# Side-chain swaps in a minibinder for a GrpB family protein

The target is a GrpB family protein from Paenibacillus.

Target sequence: MEIVSFARNKYHDQATELFLQESKKLKELLAHADIHHVGSSAIPGTLTKGDVDIQVRVKQEDFDEAVRVLESLYPVDEKGEQTASFRSFYTKETILPLGVQLTVCHTKHDVFHKFRDVLLINEGYRDQYDELKASYEGKDLESYREAQRHFFDQLKKTPEYRSM

Starting binder: MSDDDDDDDIEREIEEEIREQPSEFRSIFLSIFMRLKRRRKESGGGLSGEGYRSIRRKFLRLLKAAKENSQNADDYEIAILRLFRLLD

Co-folded model of the target and the binder:
Amino acid sequence: MEIVSFARNKYHDQATELFLQESKKLKELLAHADIHHVGSSAIPGTLTKGDVDIQVRVKQEDFDEAVRVLESLYPVDEKGEQTASFRSFYTKETILPLGVQLTVCHTKHDVFHKFRDVLLINEGYRDQYDELKASYEGKDLESYREAQRHFFDQLKKTPEYRSM
Amino acid sequence: MSDDDDDDDIEREIEEEIREQPSEFRSIFLSIFMRLKRRRKESGGGLSGEGYRSIRRKFLRLLKAAKENSQNADDYEIAILRLFRLLD
């Protein structure tokens, strides 16, 4: 049973610098991709597992090329969902562990940048998310993931999310 | 009292300027601004009113310069690093 643990995001500078470095490489290879720093590492002072997450947003017509490019740069996350509109990559070889989420624009998984924006602008939801994480410290990872899914389903109902 | 009103005006102006930035950098600028606001809260107002106003005016100037002077991602990276240094 895998256990979840969190720490405050004291690495916002390092996470941002890693994102900028990787984003530059990605834009050189995928000129039309819309690339975002997402996840808890994009939000200063939040509880985080310590990963940096990048979302690569592409049009459907560019998806297969984007998969080939990303596969040449990063290992596929074998535990991640694989669909015609989503692919996940993960490596520990960077200064901070790095996840890369390839999403087709305006499809089911094209949500990470919106969640980030809601959490950046709304202190109440940030506090609720931190309270959720704190309540799962040292507990089962799968139970945390279920609670996390429910939390993000509620974020989708907010005016802030819907205005995006 | 009038200092409080100036603080609200400057913060509103910063938020407006952030919204005008390219989408790929907008969230980064917002996240750095959030750190500035948290520093004042966490210090219990330890930054003087004048010190906090001065840093925010610098932040706003750097944002405007980023939009006006940047032609590529490297220019924006420099602008972002300057904002991190402002918070040091």

All structures and binding effects here are predicted by computer, not measured in a laboratory.

## Candidate 1

If the starting binder, the current lead, carries Arg35Lys, does its predicted binding get stronger?

Result: No, it stays about the same, and the swap is dropped. On helix 2, lysine gives up arginine's hydrogen bond and packing with target His12. It keeps the salt bridge to target Asp13 and contact with Pro44, which may suffice.

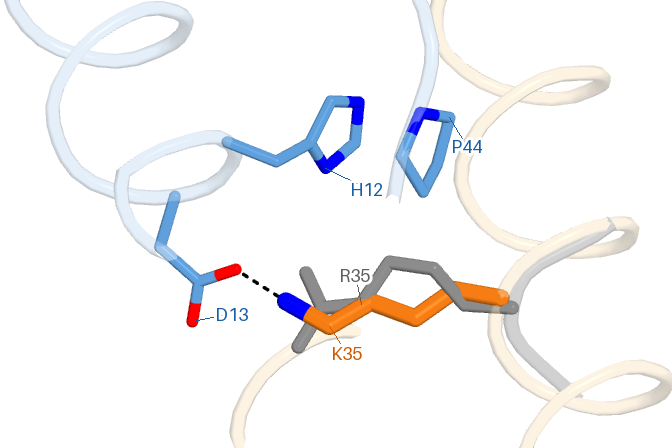
Arg35Lys near target His12, Asp13 and Pro44, with the old side chain gray, the new orange and the target blue. The close-ups each come from a single predicted structure, whose polar contacts are dashed; only those that persist from model to model count as bonds in the text.

## Candidate 2

Is the Phe84Asn variant likely to gain or lose affinity?

Result: It is predicted to lose heavily. Phenylalanine on helix 4 rests against target His12, Asp13 and Thr16. Small, polar asparagine probably cannot cover that surface, and no reliable binding arrangement emerges.

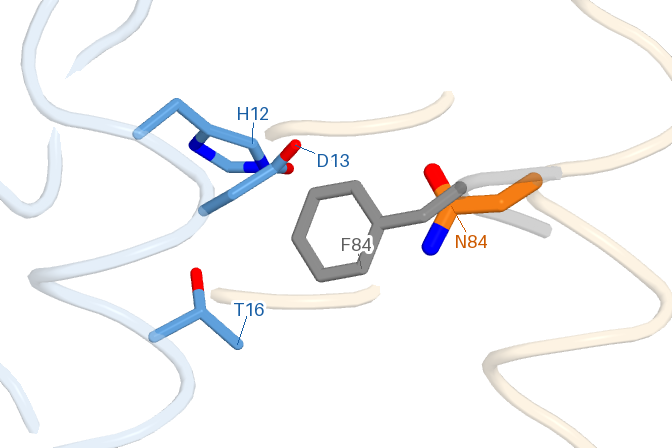
Phe84Asn with target His12, Asp13 and Thr16.

## Candidate 3

After Ser31Ala, how well is the binder expected to bind?

Result: Far less well. Serine on helix 2 hydrogen-bonds to target His12 and touches Pro44. With alanine the binder's placement becomes uncertain, suggesting that the hydroxyl matters.

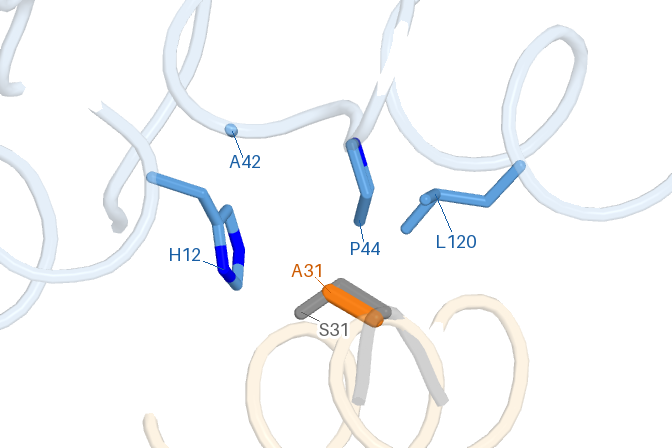
Ser31Ala with target His12, Ala42, Pro44 and Leu120.

## Candidate 4

Does Met34Val favour or disfavour predicted complex formation?

Result: It favours it, and this becomes the current lead. Methionine on helix 2 reaches target Ile43, Pro44 and Arg126, whereas valine nestles against Pro44 and Leu120. Binder Ser31 shifts its packing from Pro44 to Leu120, and binder Arg38 meets target Gly45. A compact hydrophobic group may seat the helix better.

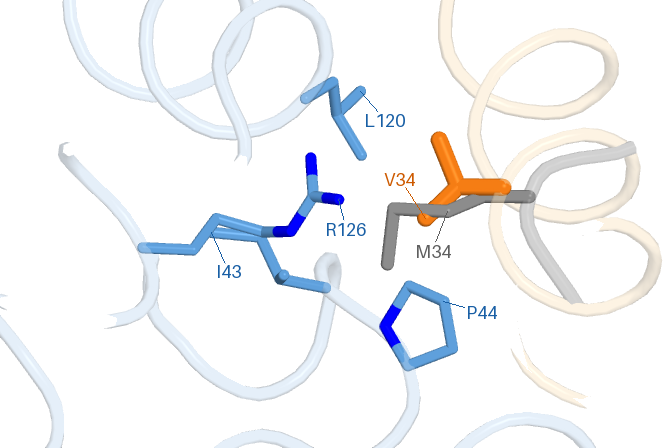
Met34Val with target Ile43, Pro44, Leu120 and Arg126.

## Candidate 5

Would Val34Phe strengthen predicted binding?

Result: No, it weakens sharply, so valine stays. The ring keeps target Pro44 but trades Leu120 for Arg126, a residue methionine also reaches. This site seems to have little room for rigid bulk.

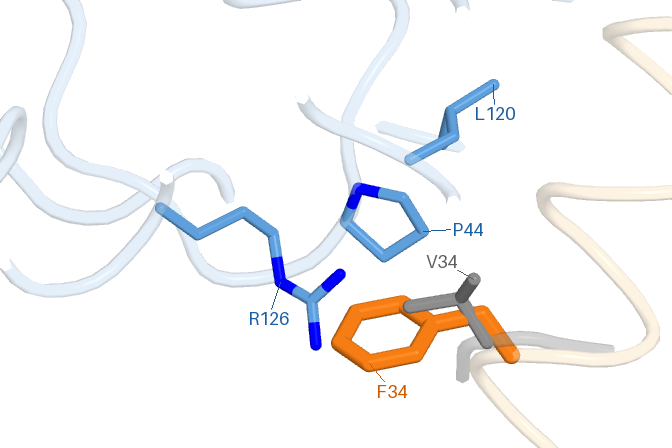
Val34Phe with target Pro44, Leu120 and Arg126.

## Candidate 6

Should the variant with Leu30Arg and Arg35Gln gain or lose affinity?

Result: It is predicted to lose affinity. Arg30 on helix 2 still touches target Leu120, but brings charge to a hydrophobic contact. Neutral Gln35 hydrogen-bonds to target His12 yet forfeits the Asp13 salt bridge. Either swap could be responsible.

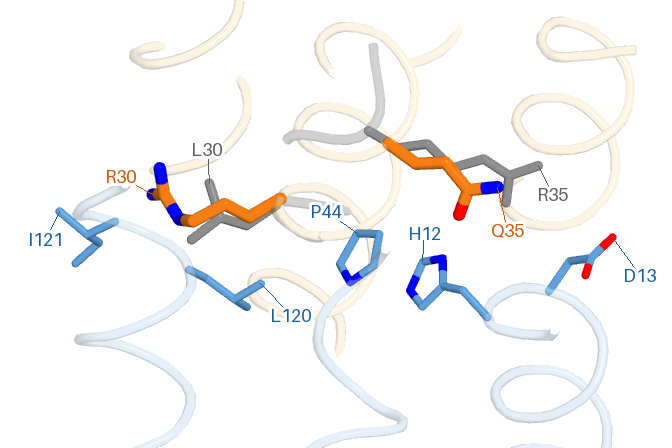
Leu30Arg and Arg35Gln with target His12, Asp13, Pro44, Leu120 and Ile121.

## Candidate 7

How well does the binder bind in the model after Phe25Asn?

Result: Much less well. This loop phenylalanine only grazes target Leu20, and asparagine makes no lasting contact, so direct contacts hardly explain the drop. The ring may support the loop's shape, since binder Glu24 now lies near the similarly negative target Asp34.

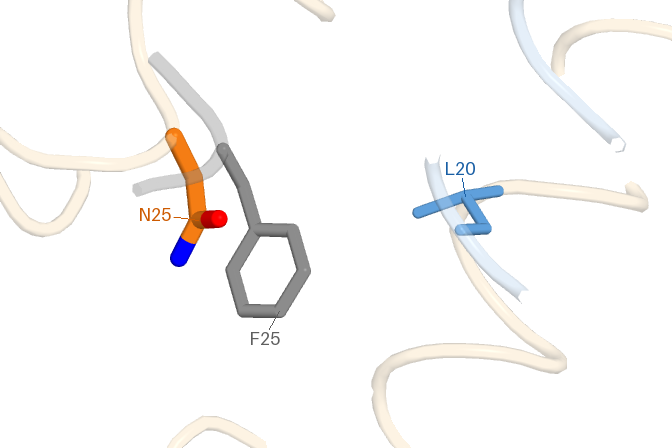
Phe25Asn with target Leu20.

## Candidate 8

Is the modelled complex favoured or disfavoured by Arg35Tyr with Phe84Ile?

Result: Strongly disfavoured. Tyr35 keeps target Pro44 but loses the His12 hydrogen bond and Asp13 salt bridge. Ile84 touches target Asp13 and Thr16 but misses His12. The two effects cannot be separated.

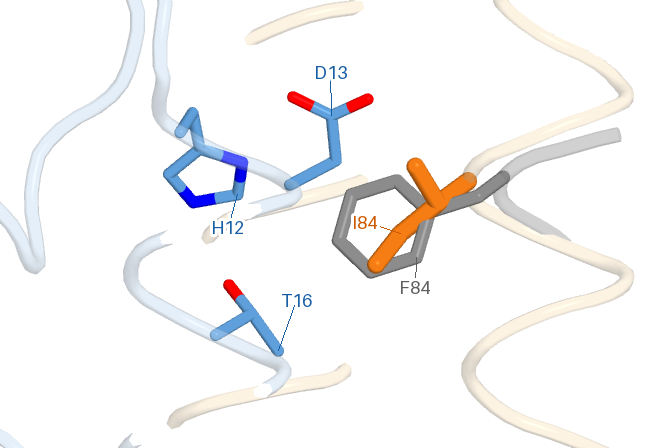
Phe84Ile with target His12, Asp13 and Thr16.

## Candidate 9

If the binder carries Ser27Glu and Arg35Leu, is stronger binding predicted?

Result: No, much weaker binding is. Ser27 on helix 2 normally hydrogen-bonds to target Arg116, and longer glutamate may not fit despite its complementary charge. Leu35 cannot form a salt bridge with target Asp13. No dependable structure emerges, leaving both explanations tentative.

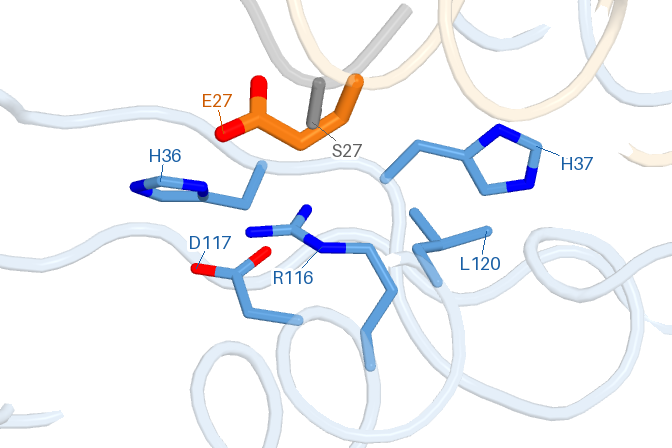
Ser27Glu with target His36, His37, Arg116, Asp117 and Leu120.

## Candidate 10

Is Ile28Met likely to raise or lower affinity?

Result: A large fall is predicted. Isoleucine on helix 2 sits against target Phe19, and methionine also reaches Thr16 and Leu20. However, binder Ile80 and Leu81 lose target Leu20 and Glu17, respectively. The longer side chain may push helix 4 aside.

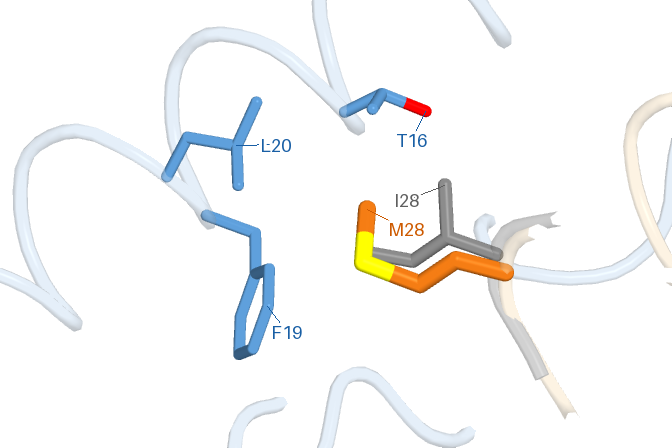
Ile28Met with target Thr16, Phe19 and Leu20.

## Candidate 11

After Phe84Tyr, how good is predicted binding?

Result: Far poorer than before. Tyrosine hydrogen-bonds to target Thr16 and still touches Asp13, but leaves His12. Binder Leu81 loses target Glu17, and binder Arg38 loses Gly45. Accommodating the hydroxyl may unsettle the wider interface.

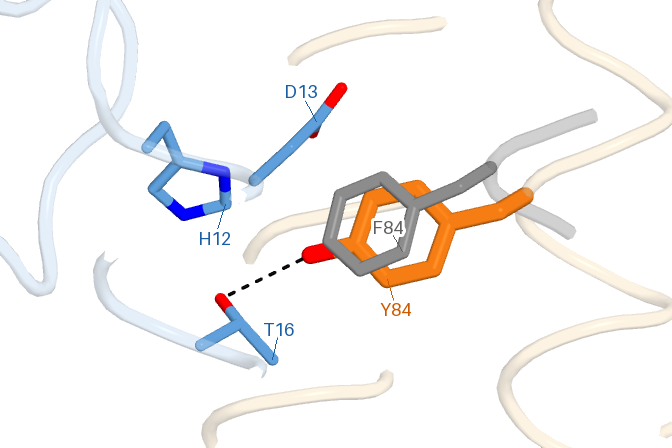
Phe84Tyr with target His12, Asp13 and Thr16.

## Candidate 12

Do Ser23His and Ala79Tyr together favour or disfavour the predicted complex?

Result: They favour it, and both enter the current lead. The loop serine scarcely reaches target Asp34 and His36, while histidine hydrogen-bonds to both. Position 79 on helix 4 has no lasting target contact before or after. His23 is the likelier contributor, though neither swap is tested alone.

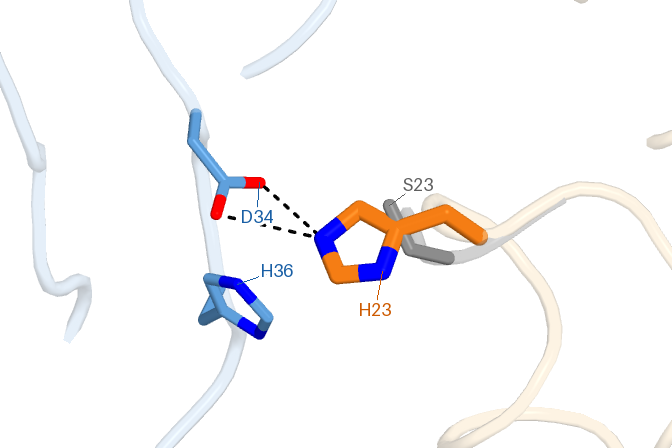
Ser23His with target Asp34 and His36.

## Candidate 13

Would Arg35Lys with Leu81Arg make predicted binding stronger?

Result: Yes, and the current lead takes both swaps. Lys35 preserves arginine's salt bridge to target Asp13 and contact with Pro44. On helix 4, Leu81 merely leans on target Glu17, whereas Arg81 forms a salt bridge with it. This plausibly explains the gain, since Arg35Lys alone is neutral in the starting binder, but Arg81 is not isolated.

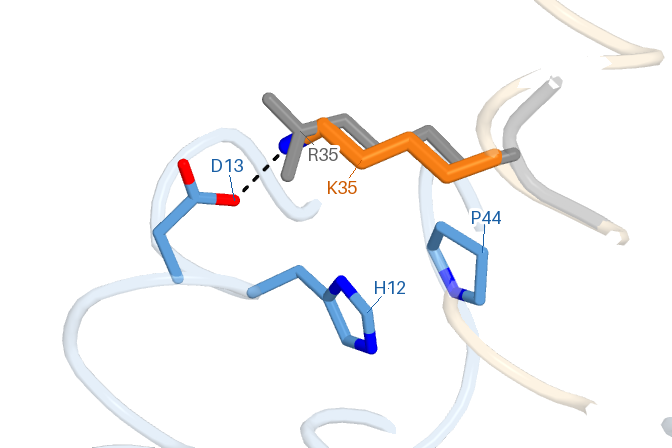
Arg35Lys with target His12, Asp13 and Pro44.

## Candidate 14

Is the Phe84Trp variant expected to gain or lose affinity?

Result: It is expected to lose a great deal. Tryptophan retains target Asp13 and Thr16 but not His12. Binder Glu77 loses its salt bridge to target Lys24 and approaches negative Glu17, hinting that the larger ring displaces helix 4.

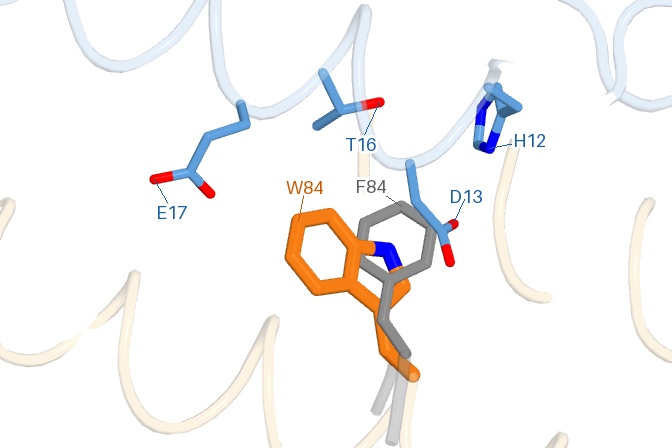
Phe84Trp with target His12, Asp13, Thr16 and Glu17.

## Candidate 15

With Asp7Phe, how well is the binder predicted to bind?

Result: About as well as before, and the swap is not kept. Neither side chain at this helix 1 position makes a lasting target contact, which probably explains the indifference.

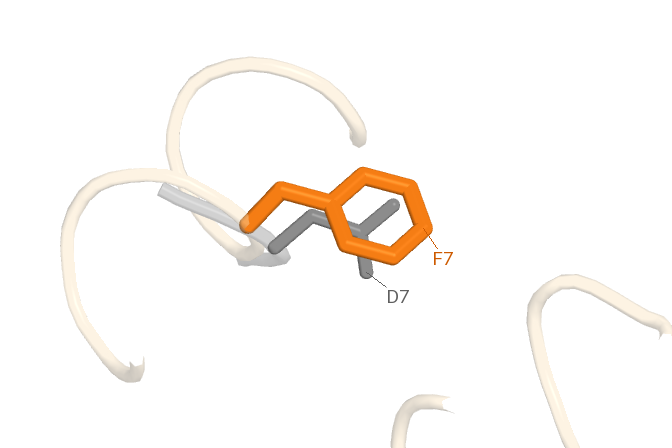
Asp7Phe, with no target residue close enough to draw.

## Candidate 16

Is predicted complex formation favoured or disfavoured by Glu77Met with Phe84Arg?

Result: Heavily disfavoured. Met77 on helix 4 keeps target Leu20 but loses the Lys24 salt bridge. Arg84 forms salt bridges with target Asp13 and Glu17 while abandoning His12 and Thr16. Binder Ile80 also loses Leu20, and binder Arg38 loses target Gly45. The new charge pairs apparently cannot offset these losses.

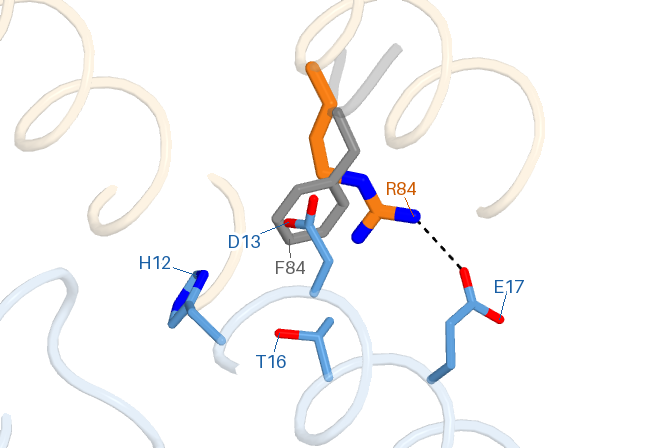
Phe84Arg with target His12, Asp13, Thr16 and Glu17.

## Candidate 17

If the binder carries Glu77Ile and Phe84Met, does predicted binding strengthen?

Result: No, it holds about steady, and the current lead stands. Ile77 keeps target Leu20 without the Lys24 salt bridge, and Met84 covers target Asp13 and Thr16 without His12. Neither lost contact therefore seems indispensable. Flexible, nonpolar methionine may fit where other replacements do not, although Ile77 could be compensating.

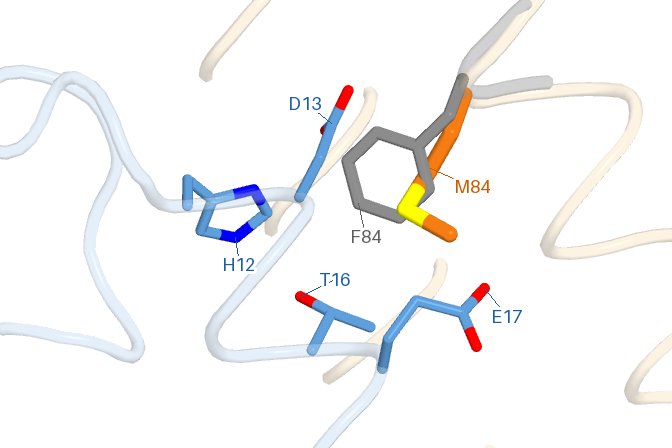
Phe84Met with target His12, Asp13, Thr16 and Glu17.

## What the target wants

Candidate 13 is best overall, with far better predicted binding than the start. It carries Ser23His, Met34Val, Arg35Lys, Ala79Tyr and Leu81Arg.

Final binder: MSDDDDDDDIEREIEEEIREQPHEFRSIFLSIFVKLKRRRKESGGGLSGEGYRSIRRKFLRLLKAAKENSQNADDYEIYIRRLFRLLD

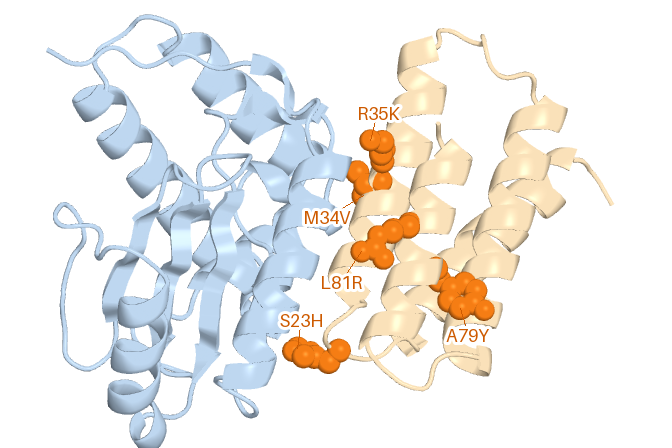
The final complex, with the target pale blue, the binder pale orange and changed side chains as orange spheres.

On binder helix 2, the predictions favour serines at 27 and 31, hydrogen-bonding to target Arg116 and His12. They favour hydrophobic Ile28 against target Phe19, Leu30 against Leu120, and compact Val34 against Pro44 and Leu120. A positive side chain at 35 suits target Asp13.

On helix 4, they favour Phe84 over target His12, Asp13 and Thr16, with methionine possibly tolerated. Arg81 pairs with target Glu17, while binder positions 77 and 80 cover Leu20. In the loop, His23 offers hydrogen bonds to target Asp34 and His36, and Phe25 is worth keeping despite its slight contact. The evidence at 23, 27, 30, 77 and 81 comes only from paired swaps, and 80 is untested.

The predictions argue against a bulky ring at 34, methionine at 28, losing the hydroxyl at 31, and polar or oversized side chains at 84. Extra contacts seem to help only when the rest of the interface stays seated.